Student: How does a nanobody grip a site made mostly of strands and loops, where greasy side chains lie among charged and polar groups that water already satisfies? The target is a DUF4440 domain-containing protein from Acinetobacter.

Target sequence: MNKELIEQFEQSRFQALLDQDYELFKHLCDPDLTYVHSSGKVDNLNQYFEKLQNNYYEYLKIDYKINKVQIFDELVLVYAHFNAELLIQKQPATLNNLILAVLKRNGDELKLLASQPTPIK

Starting nanobody: QVQLVESGGRLVQTGGSLRLSCAASGDLSSINAMGWFRQAPGKEREFVAAIFLRSGSTYYADSVAGRFTISRDNAKNTVALQMNSLKPEDTAIYYCAALGNSDDDGVLPYWGQGTQVTVSS

This is the structural model for those sequences.
Amino acid sequence: MNKELIEQFEQSRFQALLDQDYELFKHLCDPDLTYVHSSGKVDNLNQYFEKLQNNYYEYLKIDYKINKVQIFDELVLVYAHFNAELLIQKQPATLNNLILAVLKRNGDELKLLASQPTPIK
Amino acid sequence: QVQLVESGGRLVQTGGSLRLSCAASGDLSSINAMGWFRQAPGKEREFVAAIFLRSGSTYYADSVAGRFTISRDNAKNTVALQMNSLKPEDTAIYYCAALGNSDDDGVLPYWGQGTQVTVSS
Repeated sequence: MNKELIEQFEQSRFQALLDQDYELFKHLCDPDLTYVHSSGKVDNLNQYFEKLQNNYYEYLKIDYKINKVQIFDELVLVYAHFNAELLIQKQPATLNNLILAVLKRNGDELKLLASQPTPIK
Repeated sequence: QVQLVESGGRLVQTGGSLRLSCAASGDLSSINAMGWFRQAPGKEREFVAAIFLRSGSTYYADSVAGRFTISRDNAKNTVALQMNSLKPEDTAIYYCAALGNSDDDGVLPYWGQGTQVTVSS
């Protein structure tokens, strides 16, 4: 497990959102995903996947810069700066957040287990 | 502190054209997009057009697509709305908006004071 594999995984999951390939995005997530939104609302995998499929979120541009990575036997913690241009319920919006992403490891295979934002003011 | 000053609203005839302008000042470092919303009498404020400042991408409400064009003067922090083929249903107070970091439940823009557009039959 190295930083390059982690960067490639994160790039793939965001590219899946940009391509609207939500089946791929779902495959890159752990079944027990906890997705926290900047509003404080919490989705499980099925709830977030349904929102994506129904175009509640439509991601137009994503910039994701990894600041720090911590690698453990079963988990990877990714600390990153997340910027997005998107539509939320067909209205233009921007997100500018610091993100903690928790990735579950199975050897060199990764799945998104949790995502927690802190909005940058 | 973000201040937005709109100009250009007036009375025009159906089929006419009008250009609105919005000058932004203050601390713009947290602003990721600018745009226009409008409010007709007895209706809720609705989205019209936006430009994302980093990418230059534009987005329009379906009701104005192909008739309105949003543009930006990079040197002056000014956003303009060119409105062509105006209809009586375009009559509204038009508000300039500056959009920072959003939460996932909505957009929290800074607002100008508005400029009245009236389209006569």

Tutor: Every structure and binding outcome here is a computational prediction, not a measurement. Numbering runs sequentially along each chain, without an antibody scheme. At the start, the binder's CDR1 and CDR2 loops meet the target around E85, P92 and T94, while CDR3 reaches target H37, S39, K41 and Y57.

Student: In CDR3, binder D103 rests against target S39. What does D103P do?

Tutor: Predicted stability is essentially unchanged, so the starting design remains the running best. Proline keeps the S39 contact, while binder S102 loses a hydrogen bond to the target's T94 backbone. The carboxylate seems dispensable.

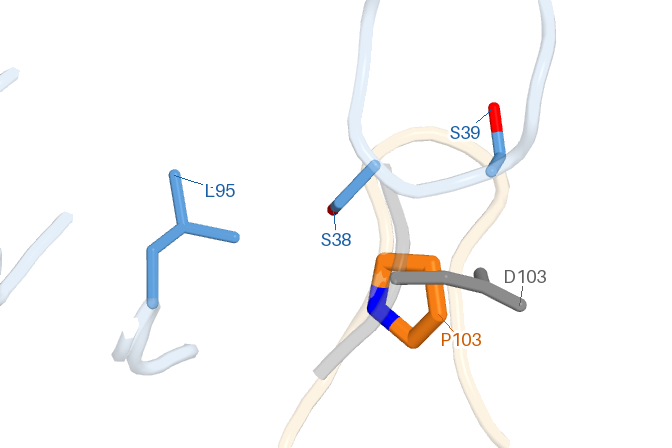
D103P beside target S38, S39 and L95, with the old side chain gray, the new one orange and target residues blue. Each close-up shows one of several predicted models, with close polar atoms joined by dashes; the text goes by what most predictions agree on, which may be fewer bonds.

Student: Binder Y59, in CDR2, has no consistent partner. How does Y59F fare?

Tutor: It is predicted neither to stabilize nor to destabilize the complex. Phenylalanine meets target L87, but that hydrophobic contact apparently adds little.

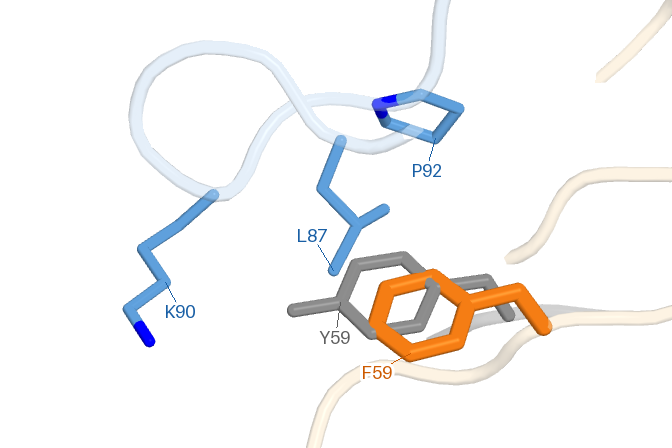
Y59F with target L87, K90 and P92.

Student: In CDR1, N32 lies against target T94 and hydrogen-bonds to it. What about N32Y?

Tutor: The modelled complex is about as stable as before. Tyrosine covers target P92, A93 and T94 and bonds to the P92 backbone. However, binder F52 loses its T94 contact and binder S102 its hydrogen bonds there, so gains and losses may cancel.

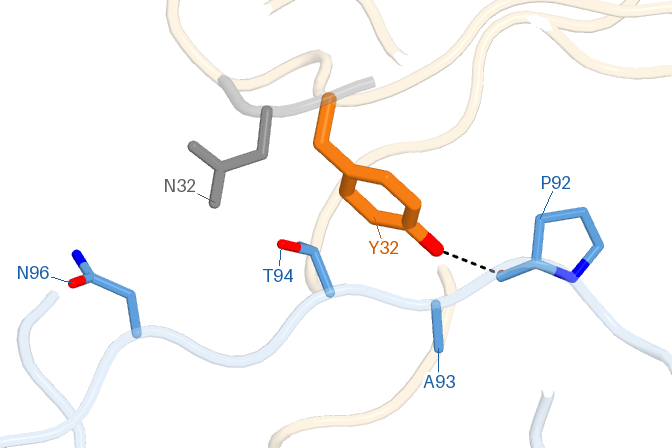
N32Y with target P92, A93, T94 and N96.

Student: N101, in CDR3, hydrogen-bonds to the target backbone at N96 and I120. What happens with N101L?

Tutor: No appreciable change in stability is predicted. Leucine cannot make those bonds and only grazes target I88, A93, T94 and L95, while binder S102 loses its backbone pairing with T94. The asparagine's bonds may be worth little more than bonds to water.

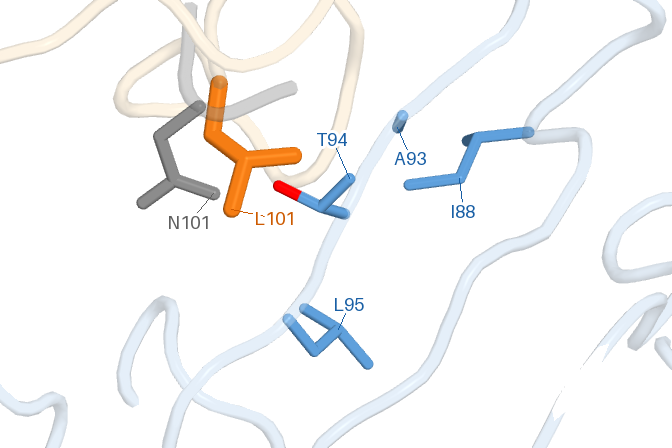
N101L near target I88, A93, T94 and L95, with the old binder laid onto the new pose.

Student: F52, in CDR2, sits against target E85, P92 and T94. What does F52K do?

Tutor: It is predicted to destabilize the complex greatly and is dropped. No reliable pose emerges, so the new contacts are unknown. A flexible, charged chain is probably a poor substitute for the flat ring, even near a glutamate.

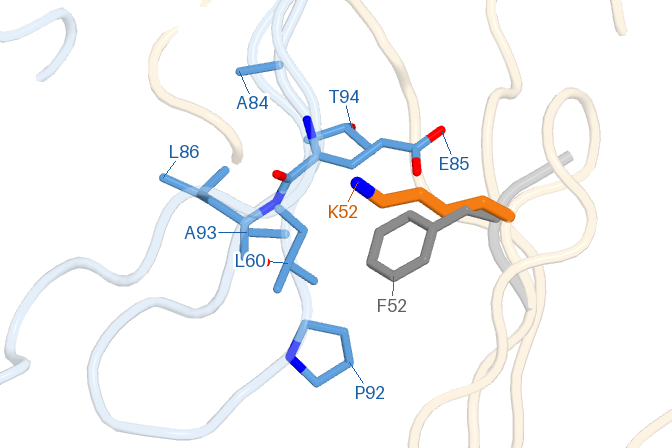
F52K laid onto the earlier design's pose, near target L60, E85, P92 and T94.

Student: Back at binder N32, the partner of target T94, what about N32D?

Tutor: Predicted stability holds level. Aspartate, similar in shape, keeps both the contact and the hydrogen bond. Binder F52 adds target A93, and binder D104 adds target L95 and a backbone bond to Y57, without evident benefit.

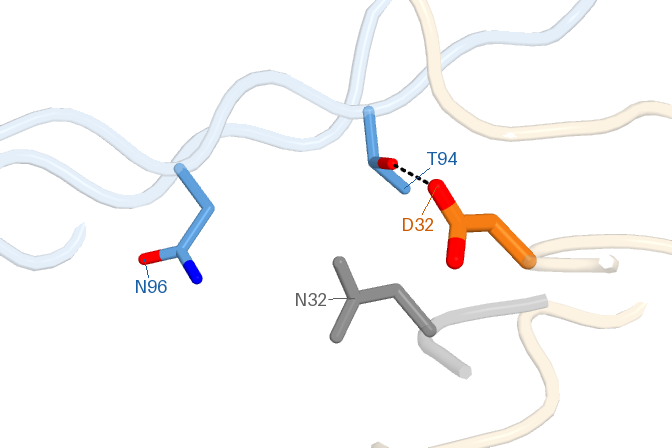
N32D with target T94 and N96.

Student: In CDR2, S57 only brushes target E85, and binder Y59 has no steady partner. How does S57Y/Y59D do?

Tutor: This candidate is predicted to destabilize the complex and is set aside. Its pose is too uncertain to read. Bulk at 57 or a new negative charge near target E85 could be responsible, but the pair does not separate them.

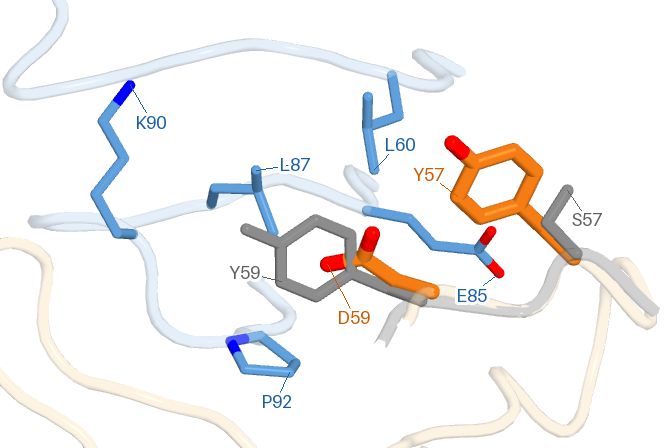
S57Y/Y59D with target L60, E85, L87, K90 and P92.

Student: And N101V, replacing the asparagine that bonds to the backbone of target N96 and I120?

Tutor: The predicted effect is neutral, leaving the starting design in place. Valine just skims target T94. Binder D104 gains contact with target L95 and a backbone bond to Y57, while binder N32 loses its hydrogen bond. Again, asparagine looks optional at 101.

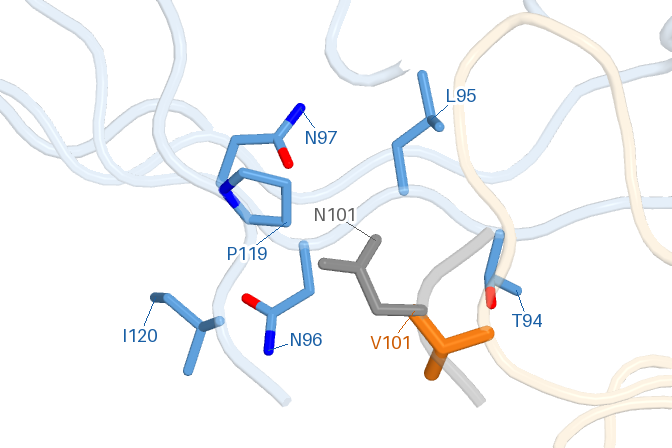
N101V with target T94, N96 and I120.

Student: L99, in CDR3, scarcely reaches target P92. What does L99F do?

Tutor: It is predicted to stabilize the complex greatly and becomes the running best. Phenylalanine lies against target Q91 and P92, and its broad face probably fills space that leucine leaves open. Aromatic rings often pair well with proline. Binder D104 also gains a backbone bond to target Y57, although binder F47 leaves P92 and binder S102 loses its backbone pairing with target T94.

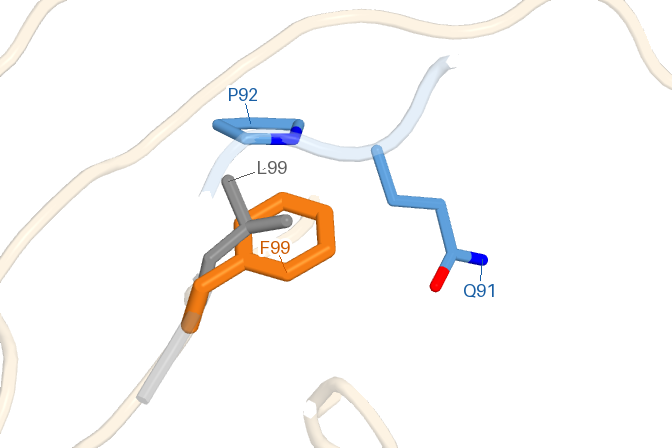
L99F near target Q91 and P92, with the old binder laid onto the new pose.

Student: With L99F carried forward, binder F52 touches target L60, E85, P92, A93 and T94, and binder Y59 also meets L60. What about F52A/Y59F?

Tutor: A large destabilization of the complex is predicted, with no trustworthy pose. Losing the ring at 52 is a plausible cause, since Y59F alone is neutral, though that comparison comes from the starting design.

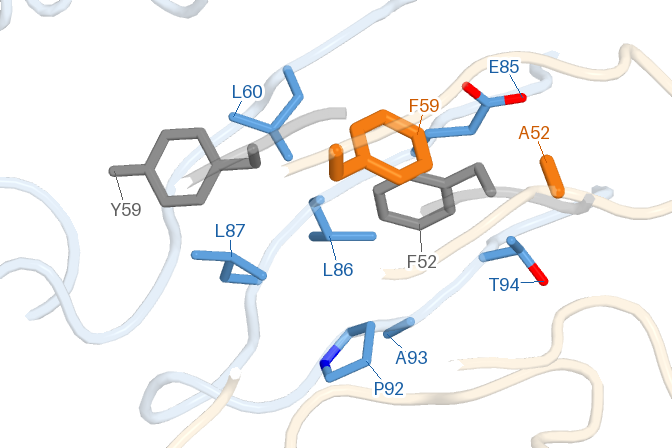
F52A/Y59F with target L60, E85, P92 and T94.

Student: A33, in CDR1, makes only glancing contact with target P92. How does A33Y fare?

Tutor: The mutation is predicted to destabilize the complex severely. Tyrosine contacts target P92 and A93 and bonds to the P92 backbone, and binder F47 and N101 gain contacts too. But binder F99 loses target Q91 and P92, and binder Y59 loses target L60. The new ring seems to compete with F99 for the same surface.

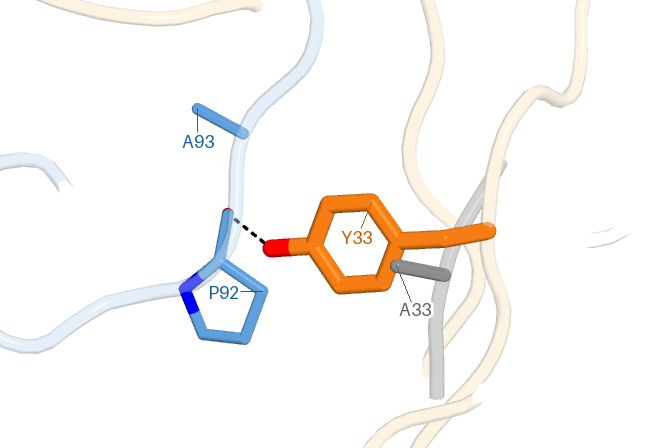
A33Y with target P92 and A93.

Student: Binder N32 still touches and hydrogen-bonds to target T94. What does N32Q change?

Tutor: Very little in predicted stability, so L99F alone remains the running best. The longer glutamine keeps the contact without the hydrogen bond, suggesting that this bond matters little.

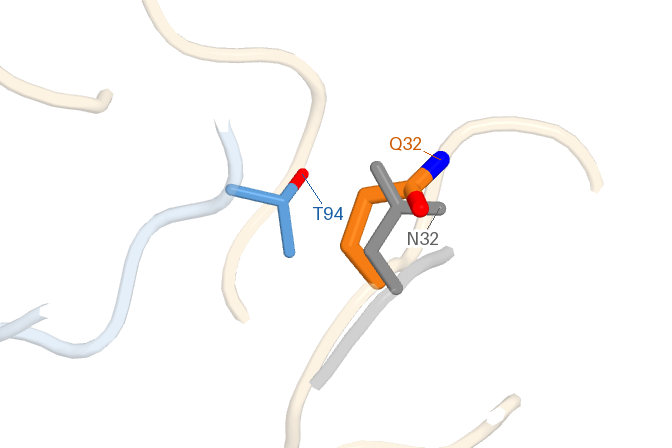
N32Q with target T94.

Student: Binder S57 now lightly touches target K61 and E85. What about S57Q?

Tutor: That is predicted to destabilize the complex, so serine stays. Glutamine merely brushes E85, and the contacts do not explain the loss. The position may prefer a small residue, which would also fit S57Y/Y59D.

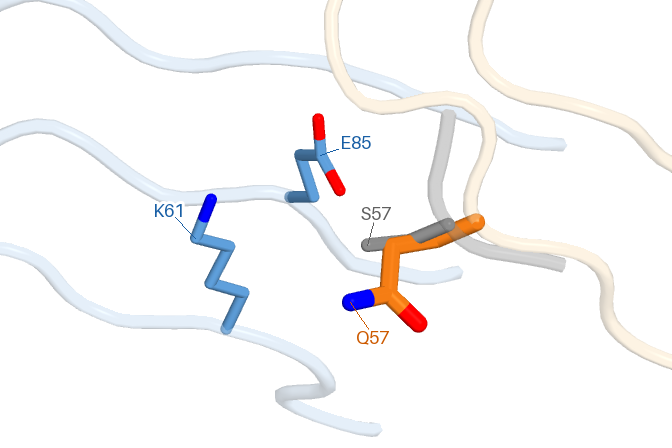
S57Q with target K61 and E85.

Student: P109, in CDR3, grazes target Q91. What happens with P109A?

Tutor: It is predicted to stabilize the complex and joins L99F in the running best. Alanine has the same faint contact, but binder D104 gains a hydrogen bond to the target's S39 backbone. Removing proline's constraint may let the loop settle more comfortably.

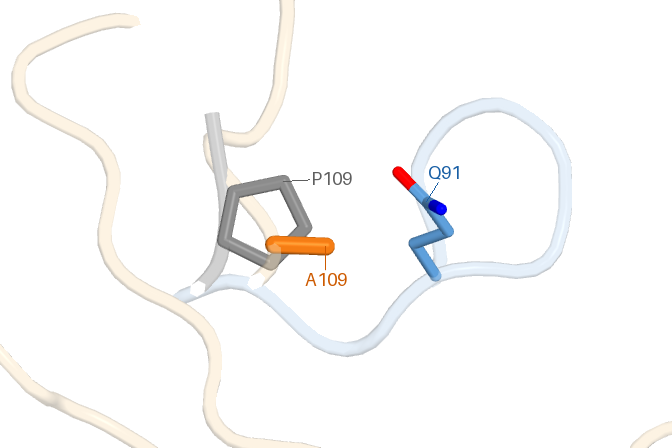
P109A with target Q91.

Student: Binder F52 still spans target L60, E85, P92, A93 and T94. How does F52N do?

Tutor: The complex is predicted to be strongly destabilized, and the candidate cannot be placed with confidence. Phenylalanine stays. As with lysine and alanine, the likely problem is the missing broad, nonpolar surface.

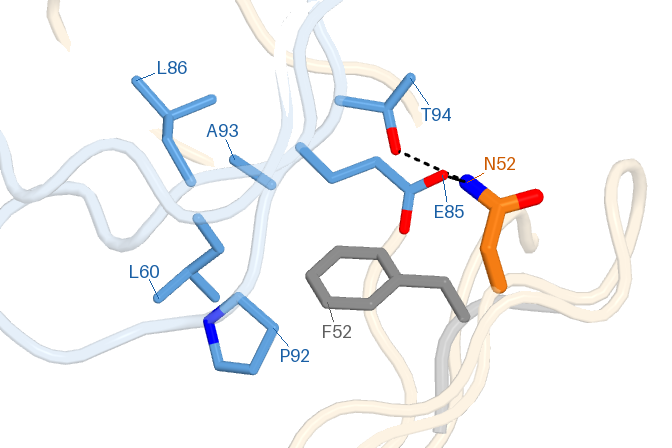
F52N with target L60, E85, P92, A93 and T94.

Student: In CDR3, D103 now rests on target S38 and S39, while binder G106 has no lasting contact. What about D103N/G106D?

Tutor: Together they are predicted to stabilize the complex, and both are kept. N103 holds the same contacts, and D106 has no steady partner. Between them, binder D105 gains hydrogen bonds to target S39, Y56 and Y57, giving up its backbone bond to Y56. Moving the charge or replacing flexible glycine may position D105 better, but neither mutation can be credited alone.

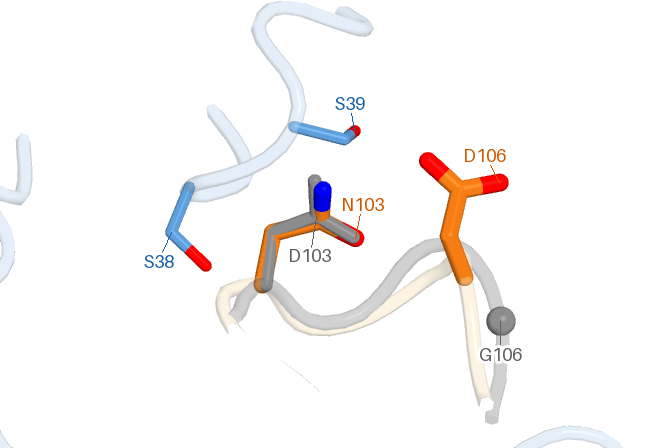
D103N/G106D with target S38 and S39.

Student: Which design is best overall?

Tutor: L99F/D103N/G106D/P109A, which is predicted to form a far more stable complex than the starting design, with a confidently modelled interface.

Final sequence: QVQLVESGGRLVQTGGSLRLSCAASGDLSSINAMGWFRQAPGKEREFVAAIFLRSGSTYYADSVAGRFTISRDNAKNTVALQMNSLKPEDTAIYYCAAFGNSNDDDVLAYWGQGTQVTVSS

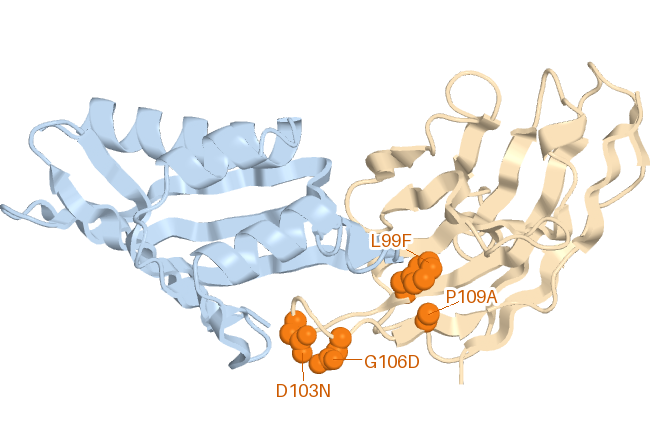
The whole final complex, with the target pale blue, the binder pale orange and side chains that differ from the start as orange spheres.

Student: So what does this target want from a binder?

Tutor: The predictions favor aromatic rings at binder 52 and 99, both meeting target P92. Nearby, the hydroxyls of binder S55, S57 and Y59 bond to target E85. In CDR3, they favor alanine over proline at 109 and the N103/D106 pair, with acidic D104 bonding to target H37 and S38, and binder D105 forming a salt bridge with target K41. Binder 32 and 101 tolerate several side chains without gain. The predictions argue against removing the ring at 52, enlarging 57, or putting a bulky residue at 33 that competes with F99.